# Designing a minibinder against a Bacillaceae UPF0738 protein

The target is the UPF0738 protein ABW02_12355 from Bacillaceae, or possibly one domain of it.

Target sequence: MKQKWQIKETIKKENELVFQLQEDVNLENAKACGQILVDSDALAFIYLLEKENEYVYLEIPESLWKDCKQALESNSSFFVKDEKGHLLLENFKEELEYLIENIRGNGNYGEDMEKGVSSVFL

The binder is a helical miniprotein of 64 residues.

Starting sequence: SDEEKLEAVKEFFKDNPNIFERYKKLFEAGGLEYLIKIMKLEVKVGQFNKEFREKHKELLKKIE

Predicted starting complex, target first:
């Protein structure tokens, strides 16, 4: 996980939720892969990006999940942003909703992940 | 065969039909090779608890 990118803050706009990256991170030639994975040990969702033939993990920790829930409810688009531009996180809603449902009542994700997801999204 | 390997995945996840339906979509999008690639990432990022991740690794060995 050497290529894990941290979100500095969220920016809420009309019908958009934007994940602002740290200043030293840059989206040049990055692609949105349209897949979300779970880091149950860290209580985070991971949106997959691809840059220079390597996977990059955009970490979406539990502290940001309420913003994500509000964006789901308003059917907002999700973006990641550096200083110069932004990238649409394709398929974000579909993937996140899938994972929320799969985690509910599923001990294979671990108790803390299940409880955290249920507390915020359900 | 690829079909036999996908059936092994189906049997392994029979109690988790939503997970299998997602894997079926990945298989349709990029074949067994793409499915295996994503399953490897799921292990690497710690998607499941430690016990289930070990079972997931065992399944990968059978279908790689």

The site on the target spans strands carrying L37, V38, L48, Y55 and Y57, a loop carrying S40 and D41, and helical segments carrying E95, Y98, N108 and Y109. Structures and mutation effects alike come from computational predictions, not measurements. Each candidate is made from the best design so far and compared with it.

## The central loop and the helices around it

Candidate 1 carries H56L, in binder helix 4, and ranks far higher. Neither histidine nor leucine keeps a lasting contact with the target, so the effect is presumably indirect, perhaps through the binder's own packing. Elsewhere, binder I19 settles against target Y109, the hydrogen bond to target Q35 passes from binder R22 to Y34, and a backbone hydrogen bond to target S40 passes from binder Q47 to F48. H56L is carried forward.

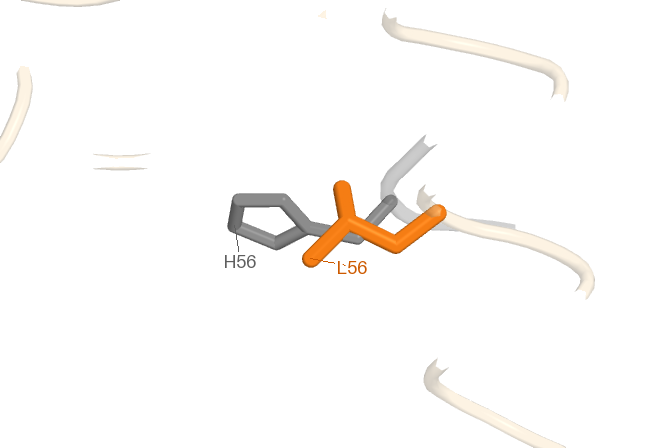
H56L, with the old side chain gray and the new one orange; target residues, blue in other close-ups, are too distant to appear. Each close-up shows one of several predicted models, with close polar atoms joined by dashes; some don't hold up in repeat predictions, and the text doesn't count them.

Candidate 2 makes Q47M in the central loop, between binder helices 3 and 4, and the modelled interaction gets weaker. Methionine preserves the backbone pairing with target V38 and still rests against V38 and Y109. It lacks the amide through which glutamine also bonds to the V38 backbone, a likely reason for the drop.

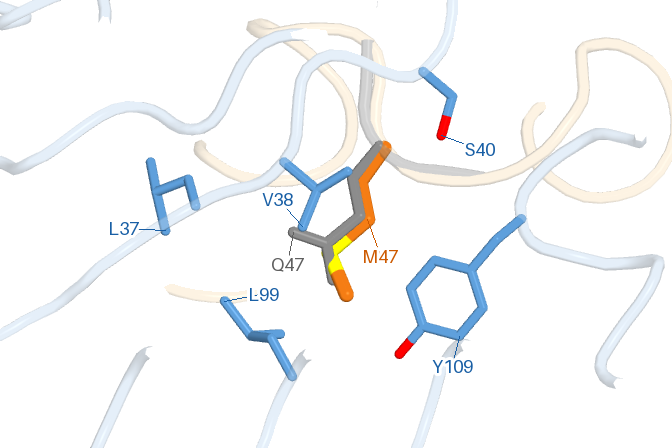
Q47M beside target L37, V38, S40, L99 and Y109.

Candidate 3 combines R22H, F48N and K50H and ranks far lower. Beforehand, binder R22 forms a salt bridge with target E95 and leans on Y98, binder F48 lies against target N108 and Y109, and binder K50 grazes target D41. The variant cannot be placed reliably on the target, so its contacts are unknown, and no single mutation can be blamed.

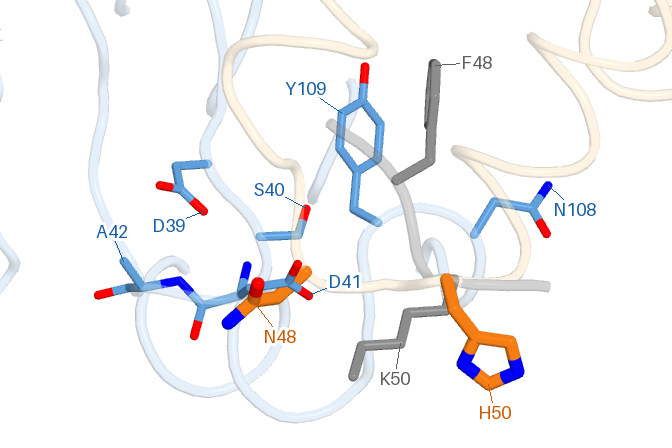
F48N and K50H, laid onto the earlier design's pose, near target S40, D41, N108 and Y109.

## Helix 3 and the loop along the target's strands

With E42Y in helix 3, candidate 4 ranks lower. Glutamate only skims target L37 and V38, whereas tyrosine sits against L37, as binder L41 now does too. The added packing does not explain the decline.

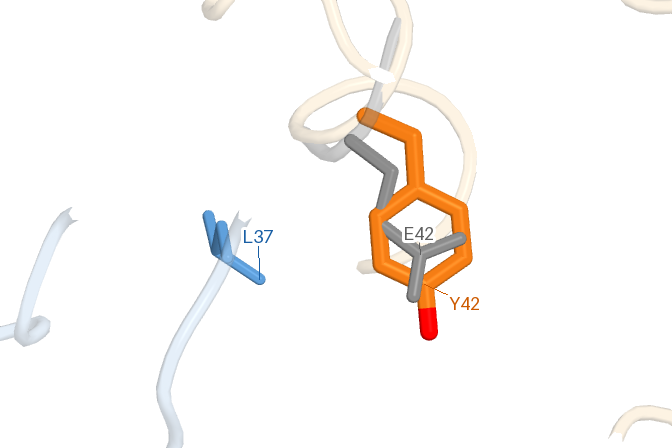
E42Y next to target L37.

Candidate 5 brings K44G, V45F and Q47T, and the modelled interaction gets much weaker. Glycine gives up lysine's contact with target M1. Phenylalanine also leaves M1, keeps target L37 and Y57, and reaches K2, K4 and I46, while threonine retains glutamine's contacts. Hydrogen bonds shift elsewhere too, with binder Y34 releasing target Q35. Glycine may loosen helix 3, or the large ring may alter its seating, but these effects are not separated.

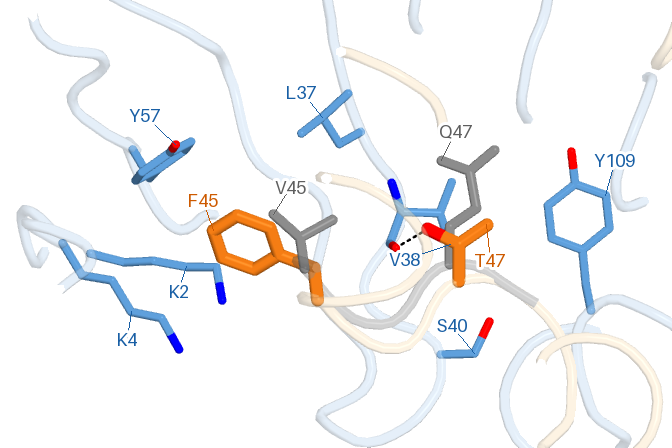
V45F and Q47T among target K2, K4, L37, V38, Y57 and Y109.

G46N, in candidate 6, leaves the ranking about the same. Asparagine maintains this loop position's backbone hydrogen bond with target S40 and adds contact with D41. There seems to be room for a side chain, without evident benefit, and glycine stays.

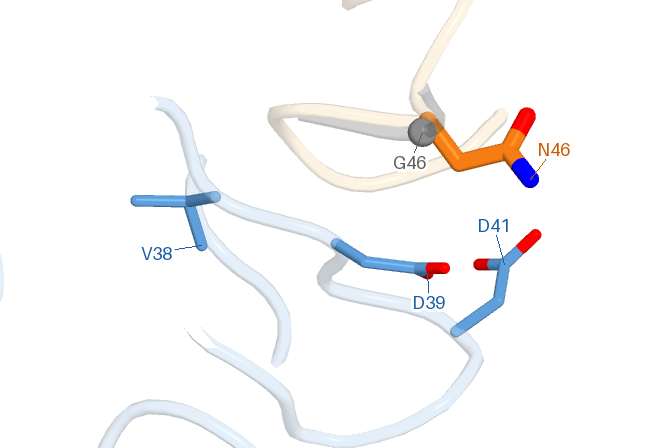
G46N with target V38, D39 and D41.

Candidate 7, F48V, ranks far lower. Phenylalanine covers target N108 and Y109 while its backbone bonds to S40; with valine, the prediction finds no dependable arrangement of the complex. Because this mutation comes alone, it marks position 48 as important. A short, branched side chain probably cannot fill the space of the ring.

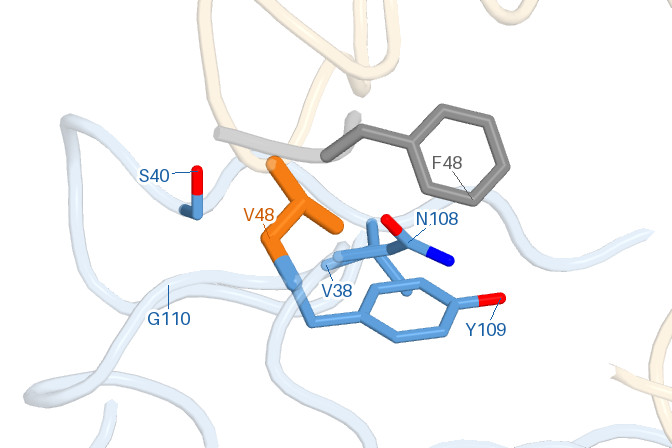
F48V near target V38, S40, N108, Y109 and G110.

Candidate 8 introduces K37F in helix 3, and the modelled interaction weakens. Both side chains lie against target Y55, and binder N16 gains a hydrogen bond to target N108. These contacts offer no clear cause for the loss.

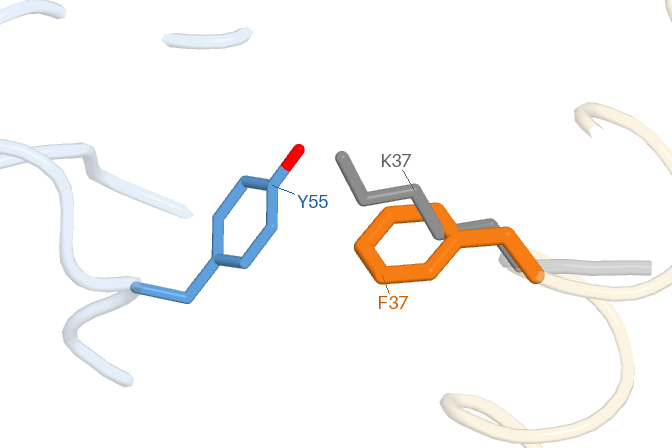
K37F beside target Y55.

## The rim of the interface and the loop's aromatic contact

K50E, in helix 4, leaves candidate 9 roughly level with the best design so far. Lysine's faint contact with target D41 disappears, and binder R22 regains its hydrogen bond to target Q35. Charge seems to matter little at this peripheral position, and the mutation is not kept.

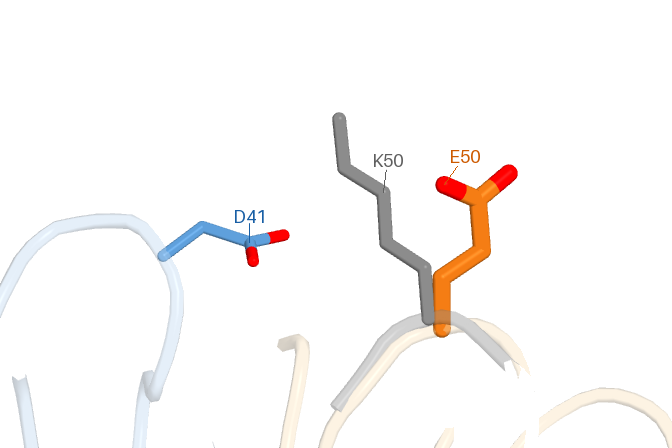
K50E with target D41.

Candidate 10 combines N18D, G30K and K44E and ranks higher. Binder residue 44 trades contact with target M1 for a salt bridge to K2 and a hydrogen bond to Y57, both natural partners for a carboxylate. Binder residue 18, which only brushes target Y98 and N102 as asparagine, now bonds to Y98 through its backbone. Binder residue 30 has no lasting target contact in either form, and binder Y34 loses its bond to target Q35. K44E is a plausible contributor, but its effect is not isolated. All three mutations are carried forward.

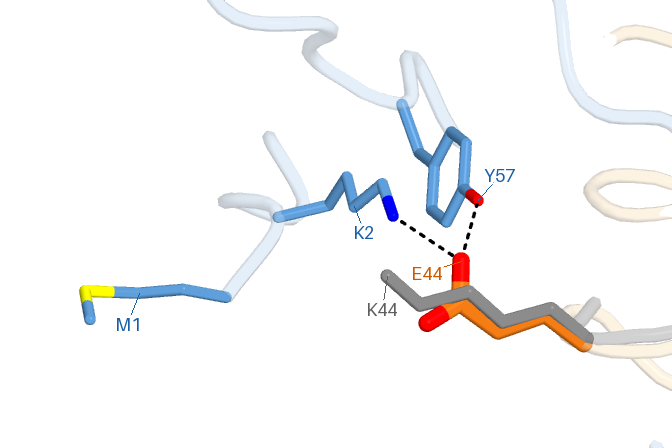
K44E with target M1, K2 and Y57.

In candidate 11, F48Y leaves the modelled interaction essentially unchanged. Tyrosine reproduces phenylalanine's contacts with target S40, N108 and Y109, and binder L26 comes to rest on target Q35. Set beside F48V, this suggests that the aromatic ring is the useful feature and the hydroxyl is merely tolerated. Phenylalanine stays.

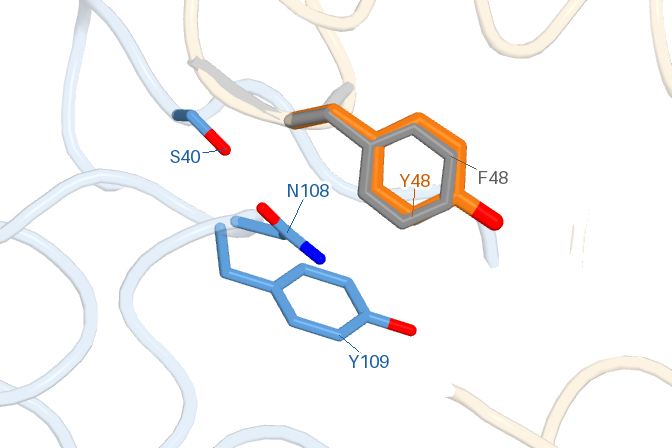
F48Y beside target S40, N108 and Y109.

## Helix 2 and contacts across the site

Candidate 12 carries D18N, L26F and E44D and ranks far lower. No trustworthy placement emerges, so the fate of the earlier bonds to target Y98, K2 and Y57 is unknown. Aspartate shortens the reach of binder residue 44, while phenylalanine adds bulk to helix 2 where leucine only just meets target Q35. This candidate alone cannot distinguish their effects.

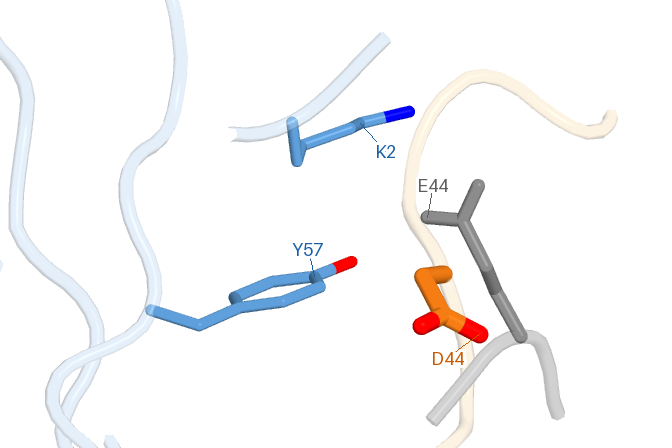
E44D, laid onto the earlier design's pose, with target K2 and Y57.

With R22L, L41F and E44P in candidate 13, the modelled interaction becomes much weaker. The binder's position is again uncertain. The mutations remove the charges that pair with target E95 and K2 and enlarge a leucine nestled against target L48 and Y55. Proline may also disrupt helix 3, since it cannot donate a backbone hydrogen bond.

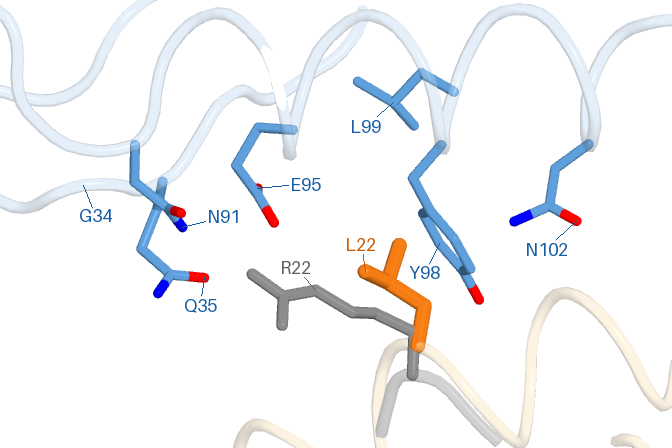
R22L, laid onto the earlier design's pose, near target Q35, E95, Y98 and L99.

Candidate 14 makes Q47R, F48M and R53M and ranks far lower. It gives up the amide bonded to target V38, the ring against target N108 and Y109, and the charge paired with target D41. Any of these losses could matter, and the predicted complex is too uncertain to show what replaces them.

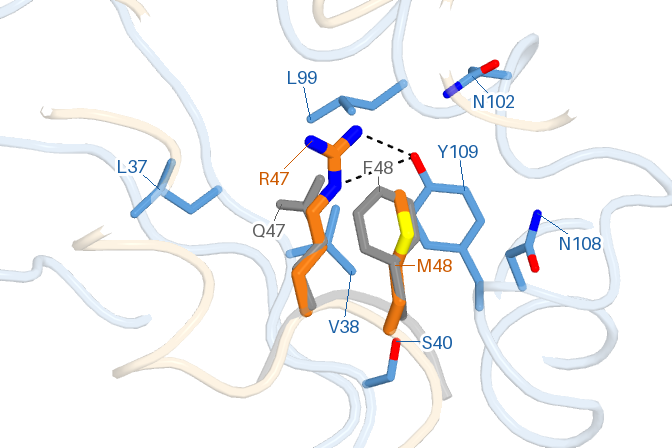
Q47R and F48M among target V38, S40, N102, N108 and Y109.

V45Y, Q47D and R53K, in candidate 15, weaken the modelled interaction greatly. New contacts cannot be assigned with confidence. Tyrosine may crowd valine's place on target L37 and Y57, and aspartate cannot donate a side-chain hydrogen bond to the target V38 backbone. Lysine keeps the charge that faces target D41, though with a different geometry.

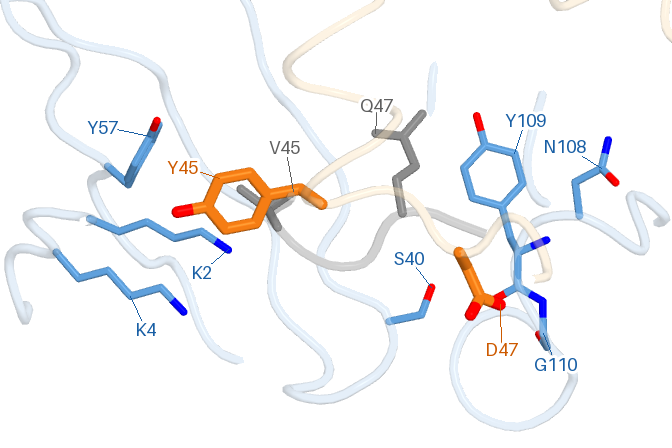
V45Y and Q47D near target K2, K4, S40, Y57 and Y109.

Candidate 16, R22F in helix 2, ranks about the same. Arginine's salt bridge to target E95 and its backbone bond to Y98 are lost, while phenylalanine lies against both residues. The salt bridge therefore appears replaceable, perhaps because the ring's packing compensates. Arginine is retained.

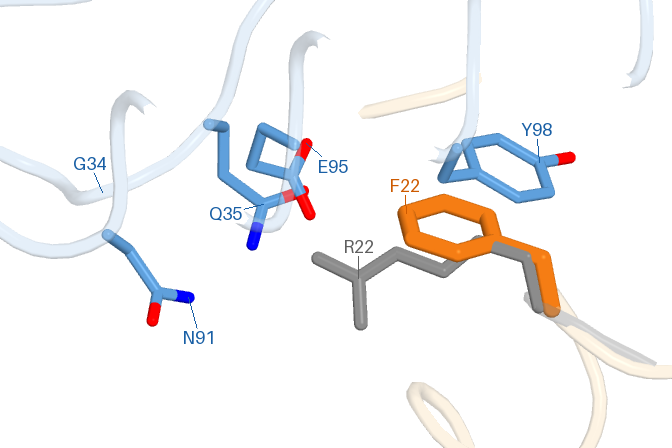
R22F with target Q35, N91, E95 and Y98.

Candidate 17 joins R22L, V45A and Q47R, and the modelled interaction gets much weaker. Leucine still touches target Y98 but loses the bonds to it and to E95, and alanine offers less surface to target L37 and Y57. Arginine keeps the backbone pairing with target V38 but exchanges the side-chain bond there for bonds to N102 and Y109. Among other shifts, binder I19 moves from target Y109 to N102, and binder E44 releases target Y57. The new bonds apparently do not offset the combined losses.

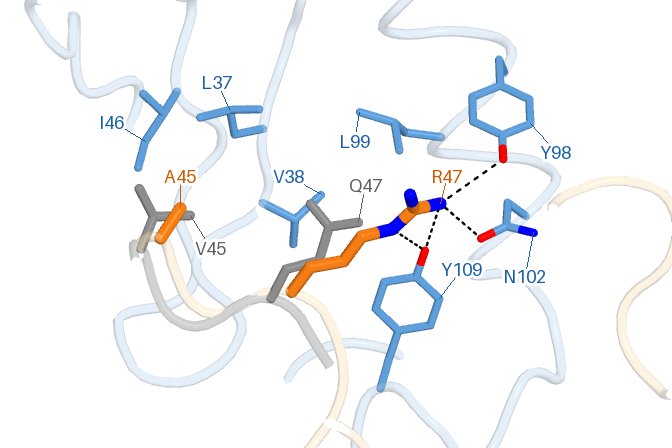
Q47R and V45A among target L37, V38, I46, N102 and Y109.

With E21G, G46P and Q47N, candidate 18 ranks far lower. It has no reliable bound arrangement. Binder E21 hardly reaches target Y98, but glycine could destabilize helix 2. Proline may distort the loop where it pairs with target S40, and asparagine may be too short to copy glutamine's bond to target V38.

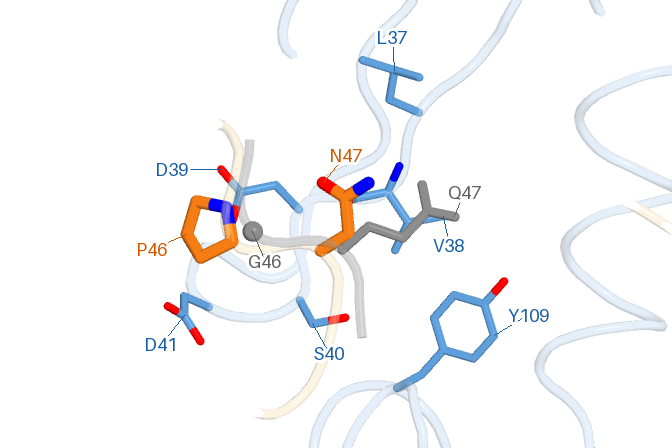
Q47N and G46P beside target V38, D39, S40, D41 and Y109.

Candidate 19 combines D18N, E44D and F48Y, and the modelled interaction holds about steady. Asparagine loses the backbone bond to target Y98, aspartate keeps the bond to target Y57 without the K2 salt bridge, and tyrosine preserves the ring's contacts. The lost bonds thus seem dispensable. Since D18N and E44D also occur in candidate 12, L26F becomes the likeliest cause of that drop, although F48Y makes the comparison imperfect. None of these mutations is kept.

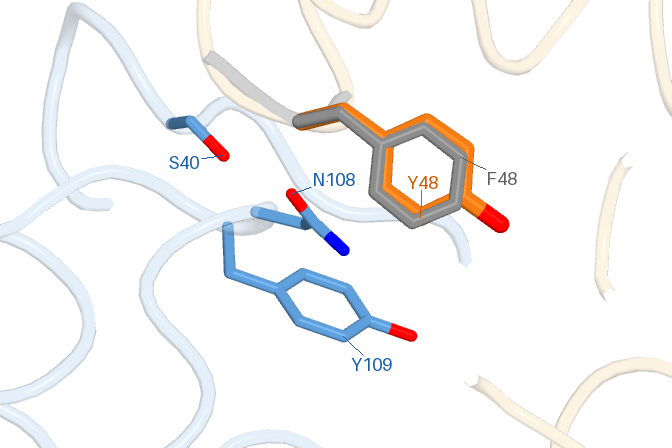
F48Y with target S40, N108 and Y109.

## The interface as a whole

The best design overall is candidate 10, which carries N18D, G30K, K44E and H56L. It ranks far higher than the starting design, and its interface is predicted with confidence.

Final sequence: SDEEKLEAVKEFFKDNPDIFERYKKLFEAKGLEYLIKIMKLEVEVGQFNKEFREKLKELLKKIE

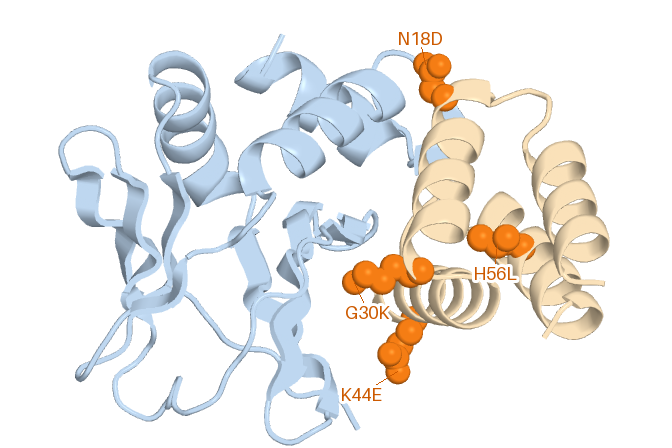
The final complex, with the target pale blue, the binder pale orange and the side chains that differ from the start as orange spheres.

The predictions favor a binder whose loop, residues 46 to 49, pairs its backbone with target V38, S40 and N108. Within that loop they prefer glutamine at 47, whose amide reaches the target backbone, and phenylalanine or tyrosine at 48, against target N108 and Y109. Binder position 46 accepts glycine or asparagine, and nearby R53 pairs with target D41, though it is never changed alone.

Along the target's strands, the favored design keeps binder K37 and E42, aliphatic side chains at 41 and 45, and an acidic residue at 44 that reaches target Y57. Against target E95 and Y98, binder position 22 can be arginine or phenylalanine. Leucine is strongly favored over histidine at binder position 56, despite having no lasting contact with the target.

The predictions disfavor valine at binder position 48, methionine at 47, phenylalanine at 37 and tyrosine at 42. With less certainty, because the evidence comes from combined mutations, they also argue against large rings at 26 and 45, glycine or proline at 44, and proline at 46.